Edits to a minibinder against 2-deoxy-D-gluconate 3-dehydrogenase

The target was 2-deoxy-D-gluconate 3-dehydrogenase: MSLRGKGKIINLGSILALASNAVTAAYSASKGGVLQLTRSLACAWAADGITVNVIQPGWIDTALSRQARVDIPGHAERVVATTPLGRWGEPEDLIGATLFLASTASDFVTGASLVVDGGVTAHI

The starting binder was: PLFELPGGPPIHIVLIEVEGRGFYAFASPRPPTPEALKERYREARRYYREHPEAPLTPEEKAEAIRYLIAGDYEELEAFYERLRR

Co-folded model of the target and the binder:
Amino acid sequence: MSLRGKGKIINLGSILALASNAVTAAYSASKGGVLQLTRSLACAWAADGITVNVIQPGWIDTALSRQARVDIPGHAERVVATTPLGRWGEPEDLIGATLFLASTASDFVTGASLVVDGGVTAHI
Amino acid sequence: PLFELPGGPPIHIVLIEVEGRGFYAFASPRPPTPEALKERYREARRYYREHPEAPLTPEEKAEAIRYLIAGDYEELEAFYERLRR
Repeated sequence: MSLRGKGKIINLGSILALASNAVTAAYSASKGGVLQLTRSLACAWAADGITVNVIQPGWIDTALSRQARVDIPGHAERVVATTPLGRWGEPEDLIGATLFLASTASDFVTGASLVVDGGVTAHI
Repeated sequence: PLFELPGGPPIHIVLIEVEGRGFYAFASPRPPTPEALKERYREARRYYREHPEAPLTPEEKAEAIRYLIAGDYEELEAFYERLRR
């Protein structure tokens, strides 16, 4: 009863749910947890008309990541070098994916993980 | 190496959209539980039932998303206050 009606839940994850490194264990585990939570709730709440999806951002220019750039020498340059689109993401880069998952255009999309990372995780 | 900065801002952001009306968003230092998501969804439904004039245009949704992703939560709150005028 309480969940009846159309709704869309969009979690913000991280590409660190999909890959990791030696110094982000807790963060990566929590974002991996968000991925599996997304999948489980998508299955559980589909009959109520609710979709549940996750966006996996790459390296995005935010207050948090700006602080990391100050604290970690060479970090800004490494992100540019390892991102196929050759730049940091901006918050604006996530708008389209978010609006898509919030709209009727995604009514058949649930349990999905959508990477928005400028190619970082596609590049070896 | 990347650092997990202790005591950093909330790292788990959730958007809830109810029947095309707009975003109901929150951020948390821990992953939300299924019960927390249920309660937030119920809050969103109540809010839009009580405020039928609240639906956001696509442009307004985009601006709200931009603030939310950037972590500009005070700006997001001020944005909503301006829209209610």

All structures and binding effects described here were computed rather than measured.

The model suggested that the first trial, L15V with L37F, left affinity far lower than before. Binder Val15 added packing against target Ile10 and Thr98, and binder Phe37 reached beyond target Trp45 to Ile9, Leu37 and Leu41. Packing disappeared elsewhere, however, so the ring may have displaced its neighbours. The starting design remained the running best, the basis for each trial until something improved on it.

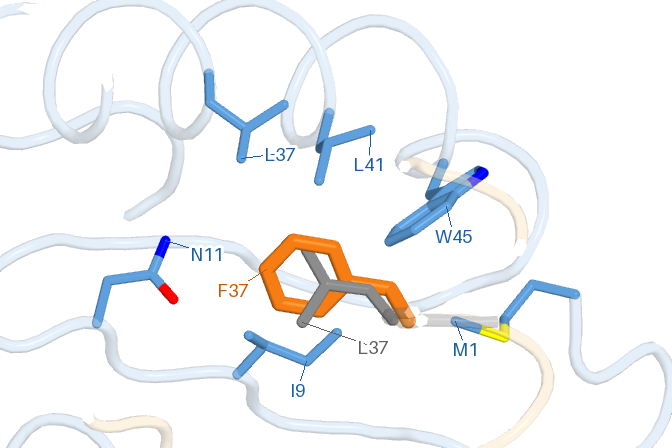
L37F near target Ile9, Leu37, Leu41 and Trp45, with the old side chain gray, the new one orange and target residues blue. The close-ups each come from a single predicted structure, whose polar contacts are dashed; the discussion ignores those that don't recur across predictions.

The P1T and E17D variant looked like neither a better nor a worse predicted binder. Binder position 1 had no lasting contact either way. The shorter Asp17 still met target Ala102 and kept its backbone hydrogen bond to target Lys8, a bond that uses no side-chain atoms. Neither edit was kept.

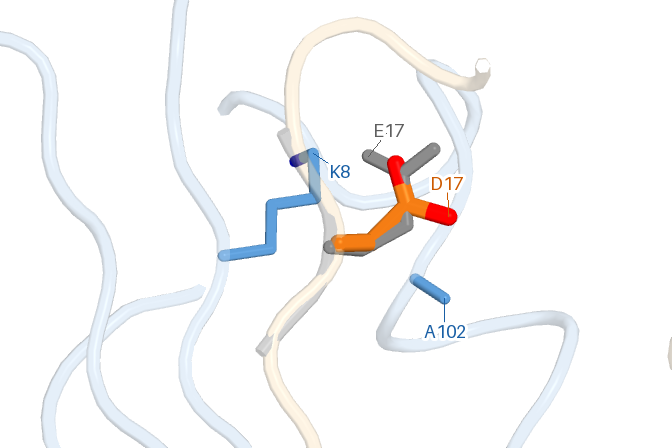
E17D beside target Lys8 and Ala102.

Grafting L2F and Y41N onto the running best loosened its predicted grip. Binder position 2 stayed unengaged. Binder Tyr41 had rested against target Leu3, Gly7 and Ile50 and hydrogen-bonded to the Gly5 backbone; small, polar asparagine only grazed this patch, probably leaving it poorly covered.

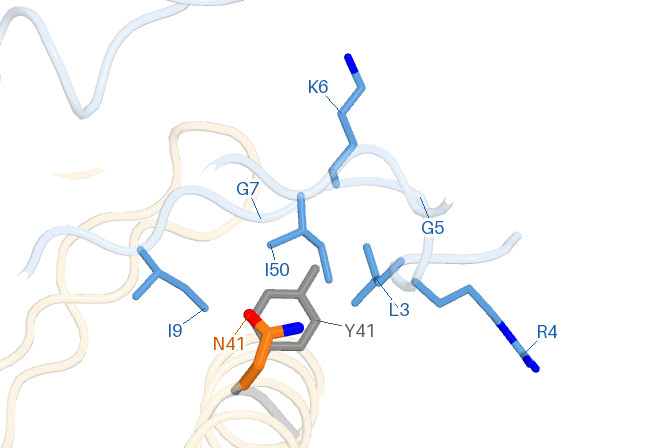
Y41N among target Leu3, Gly5, Gly7 and Ile50.

With F3I and E17Y, the binder was predicted to hold the target less firmly. Its Ile3 found target Ala68 and Ile72, and its Tyr17 preserved the glutamate's contacts. Binder Ile69 parted from target Leu12, but these mixed changes offered no clear explanation.

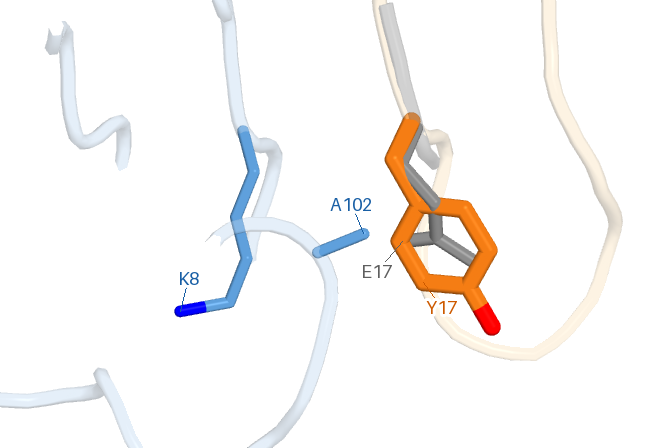
E17Y beside target Lys8 and Ala102.

The model indicated that H12K with A62S lowered affinity. Binder His12 had lain against target Ser30 and Lys31, whereas lysine merely brushed target Leu12, perhaps repelled by Lys31's like charge. Binder Ser62 still met target Ile95, though a hydroxyl is a poor match for that nonpolar side chain.

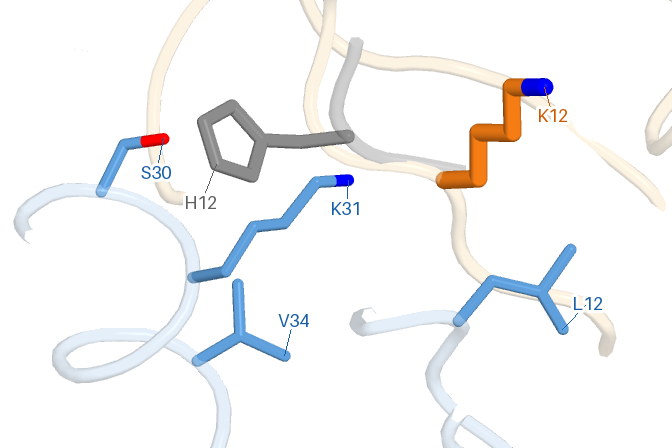
H12K near target Leu12, Ser30 and Lys31.

The L15F and I69F variant looked like a worse binder in the prediction. Binder Phe15 gained packing with target Ile10 and Thr98, while binder Phe69 retained target Leu12, Pro91 and Leu94. Two bulky rings may have crowded the interface, although no lost contact showed it.

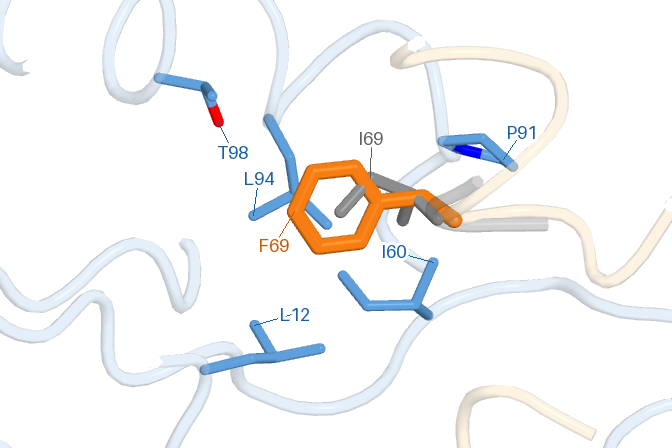
I69F near target Leu12, Pro91 and Leu94.

Grafting R30E and L56M onto the running best improved its modelled grip, and both edits were carried forward. Neither binder loop position made steady contact before or after, and binder Lys38 lost target Leu3, so the contacts did not explain the gain. The charge reversal might have acted at a distance, but it was never tested alone.

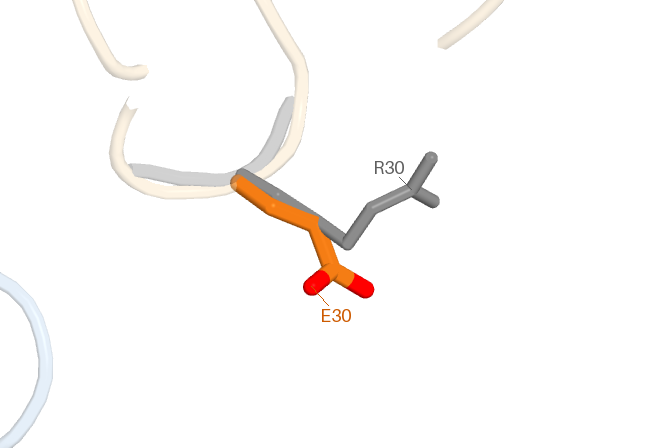
R30E, with no target residue close enough to draw.

With P6A and I65A, the binder was expected to hold the target more firmly, and this variant became the running best. Binder position 6 remained without a steady partner. Binder Ile65 had nestled against target Ile95, Thr98 and Leu99; alanine only skimmed the first two, and nearby packing also thinned. Less bulk may have let the interface settle better, but either edit could have been responsible.

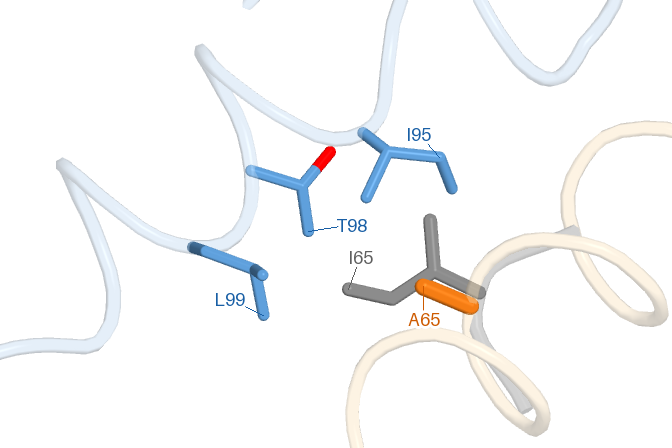
I65A facing target Ile95, Thr98 and Leu99.

The model suggested that I13L with Y41F left affinity about where it was. Binder Leu13 kept both the backbone bond and the packing with target Leu12. Binder Tyr41 by now leaned only on target Ile50; phenylalanine added target Leu3 and Gly7, suggesting that the hydroxyl was dispensable here. The pair was not retained.

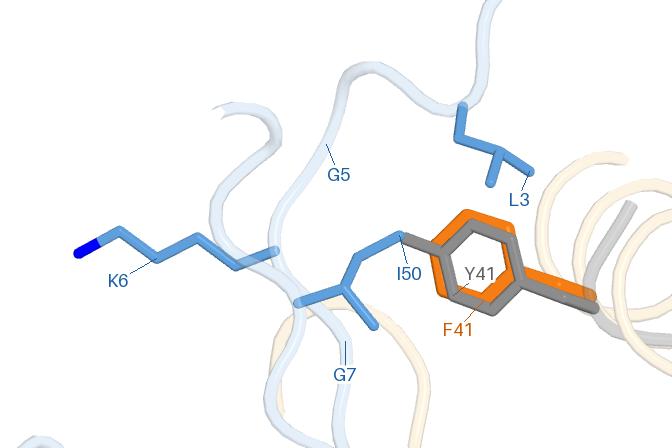
Y41F near target Leu3, Gly7 and Ile50.

The P31N and Y41L variant was predicted to be a worse binder. Binder Asn31 exchanged proline's packing against target Ser30 for a hydrogen bond to that residue's backbone, and binder Leu41 still reached target Ile50. The binder shifted, however, and its Ile11 and His12 lost contacts with target Tyr27, Ser30 and Lys31, a loss that new hydrogen bonds apparently did not repay.

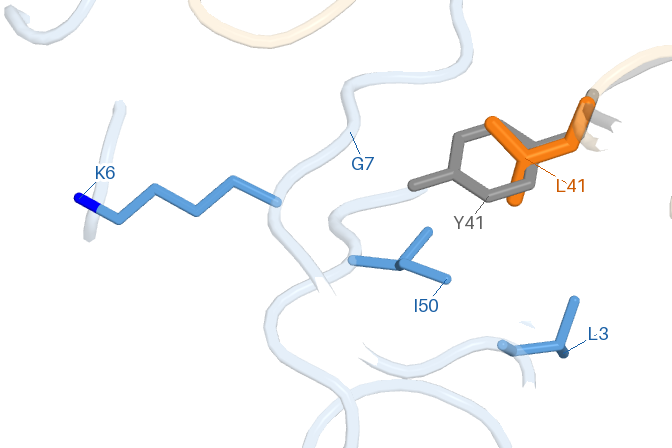
Y41L near target Leu3, Gly7 and Ile50.

Adding Y41F and K61R to the running best greatly loosened its computed grip. Binder Phe41 made the same contacts as in its earlier trial, and binder Arg61, like the lysine, scarcely reached target Leu99. The binder moved, and its Ile11 left target Tyr27. The earlier tolerance of Y41F cast suspicion on K61R without isolating it.

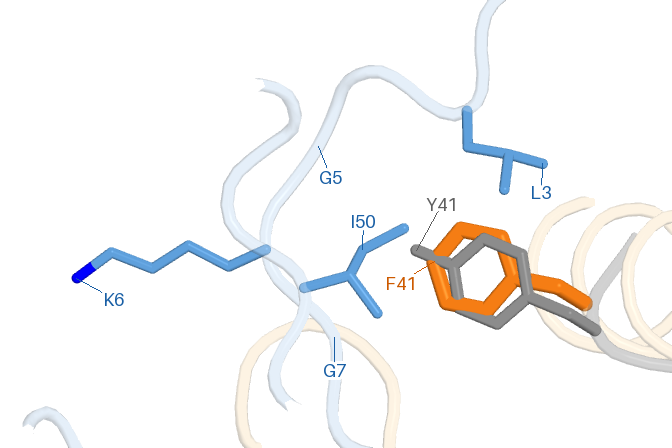
Y41F beside target Leu3, Gly7 and Ile50.

With H12L and Y41A, the binder was predicted to hold the target far less firmly, and it could not be placed with confidence. Leucine could not replace the histidine's side-chain hydrogen bonding near target Ser30 and Lys31, and alanine lacked the ring that had met target Ile50. Weakening two separate anchors was probably too much.

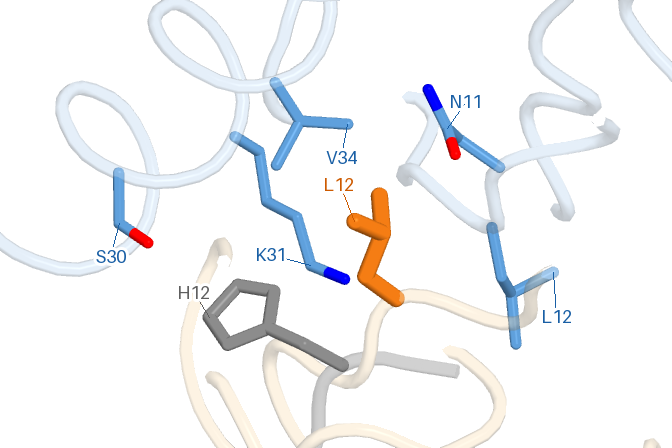
H12L near target Ser30, Lys31 and Val34.

The model put affinity lower after E19L and F23I. Binder Leu19 preserved the backbone bond and packing with target Lys6. Binder Phe23 had covered target Leu99 and Ala102, but isoleucine made no stable contact, so its shorter reach seemed the likelier cause.

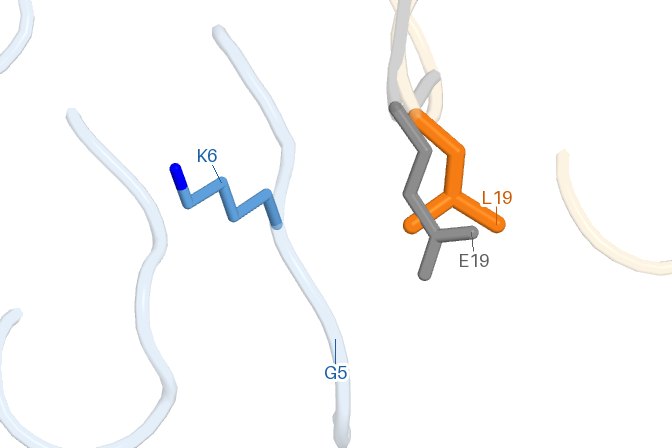
E19L beside target Gly5 and Lys6.

The V14L and E17L variant looked like a much worse binder in the model. Binder position 14 remained marginal, while Leu17 lost the backbone bond to target Lys8 and the contact with target Ala102. The binder shifted, and its His12 lost contacts with target Ser30 and Lys31. Either edit may have disturbed the pairing of binder and target strands.

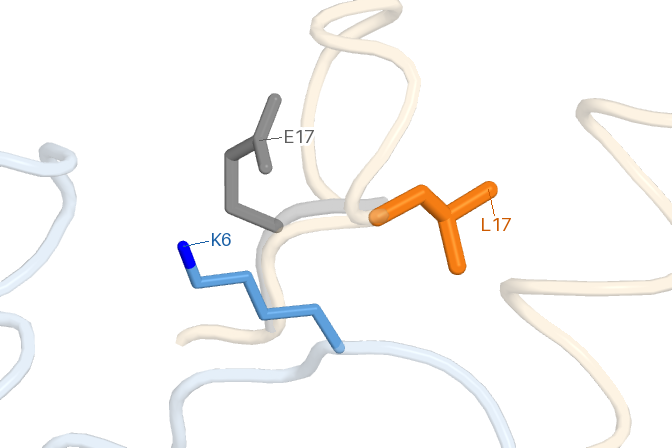
E17L near target Lys6, with the old binder laid onto the new pose.

Grafting I16Y and F23D onto the running best sharply weakened its predicted grip and left no reliable bound arrangement. Binder Ile16 had only brushed target Lys8 and Ile9, where tyrosine may not have fitted. Binder Asp23 put a charge in place of the ring facing nonpolar target Leu99 and Ala102, a plausible further penalty.

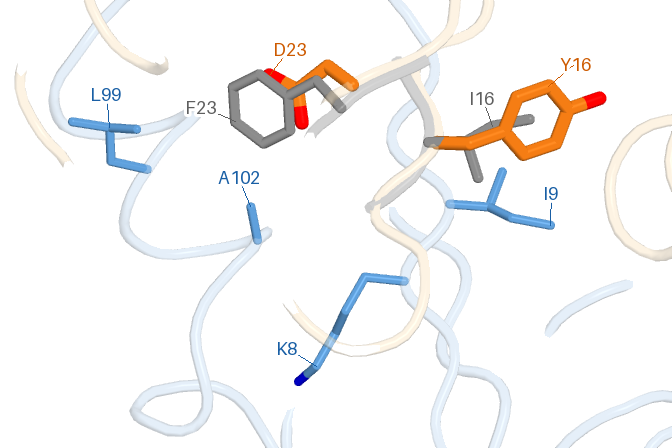
I16Y and F23D with target Lys8, Ile9, Leu99 and Ala102.

With H12Q and P34A, the modelled binder held the target about as firmly. Its Gln12 gave up target Ser30 and Lys31, and its position 34 traded target Leu37 for Leu41. New packing against target Ile9 and Val34 may have compensated, so the histidine did not appear indispensable. Neither edit was adopted.

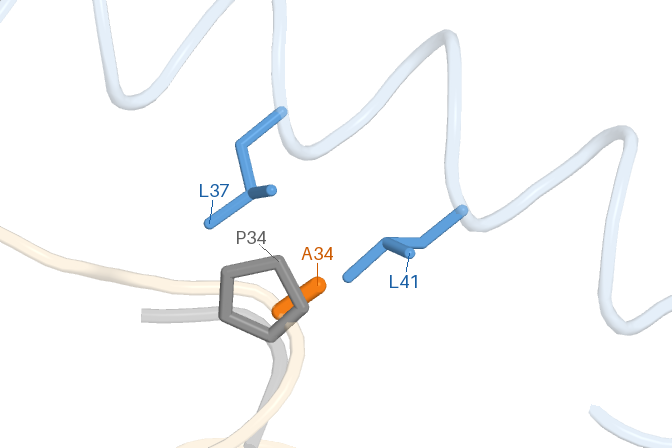
P34A beside target Leu37 and Leu41.

The model suggested that P32F with P34Y left affinity far lower. Binder position 32 stayed peripheral. Binder Tyr34 left target Leu37 for Leu41 and Trp45, hydrogen-bonding to the latter, while the binder's own Leu37 lost that tryptophan. Competition for its ring, or the loss of two stiffening prolines, could account for the result.

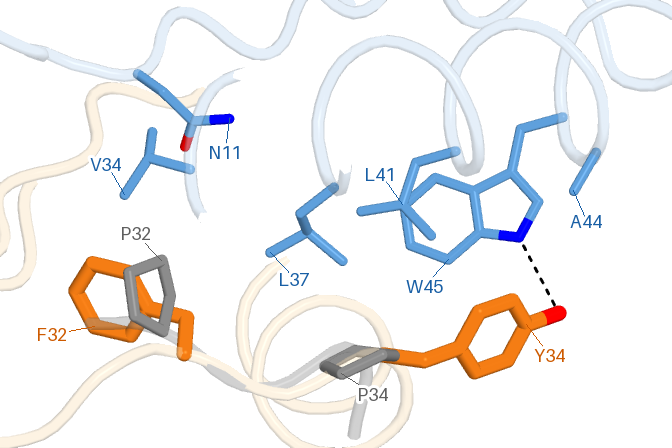
P34Y and P32F near target Leu37, Leu41 and Trp45.

The best design overall carried P6A, R30E, L56M and I65A and had a confidently predicted interface: PLFELAGGPPIHIVLIEVEGRGFYAFASPEPPTPEALKERYREARRYYREHPEAPMTPEEKAEAARYLIAGDYEELEAFYERLRR

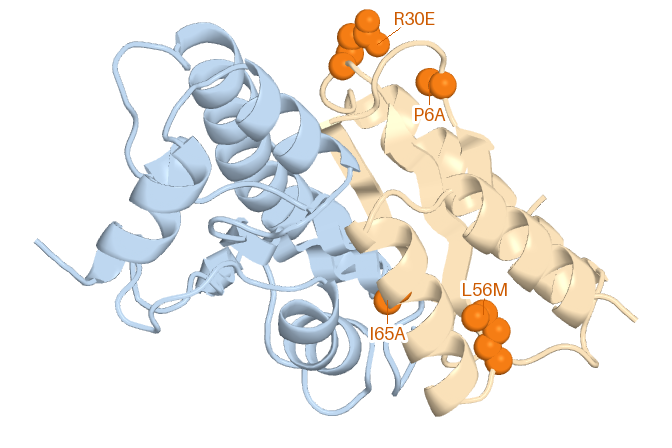
The whole final complex, target pale blue and binder pale orange, with side chains that differ from the start as orange spheres.

The predictions favored a binder whose positions 13, 15, 17 and 19 paired backbone to backbone with target Leu12, Ile10, Lys8 and Lys6. Along this stretch they preferred isoleucine or leucine at 13, leucine at 15 and an acidic residue at 17. Around it, they favored binder Ile11 against target Tyr27, an aromatic ring at binder 23 against target Leu99 and Ala102, and another at binder 41 against target Ile50. Binder His12 suited target Ser30 and Lys31, although glutamine was tolerated alongside P34A. The best design also kept binder Leu37 against target Trp45, binder Ile69 against target Pro91 and Leu94, and a salt bridge from binder Arg66 to target Glu92, while alanine sufficed at binder 65.

The predictions disfavored added rings at binder positions 15, 34, 37 and 69, removal of those at 23 and 41, and changes that shifted the binder on the target. Because edits came in pairs, these preferences remain inferences, but extra contacts alone were repeatedly insufficient to improve predicted binding.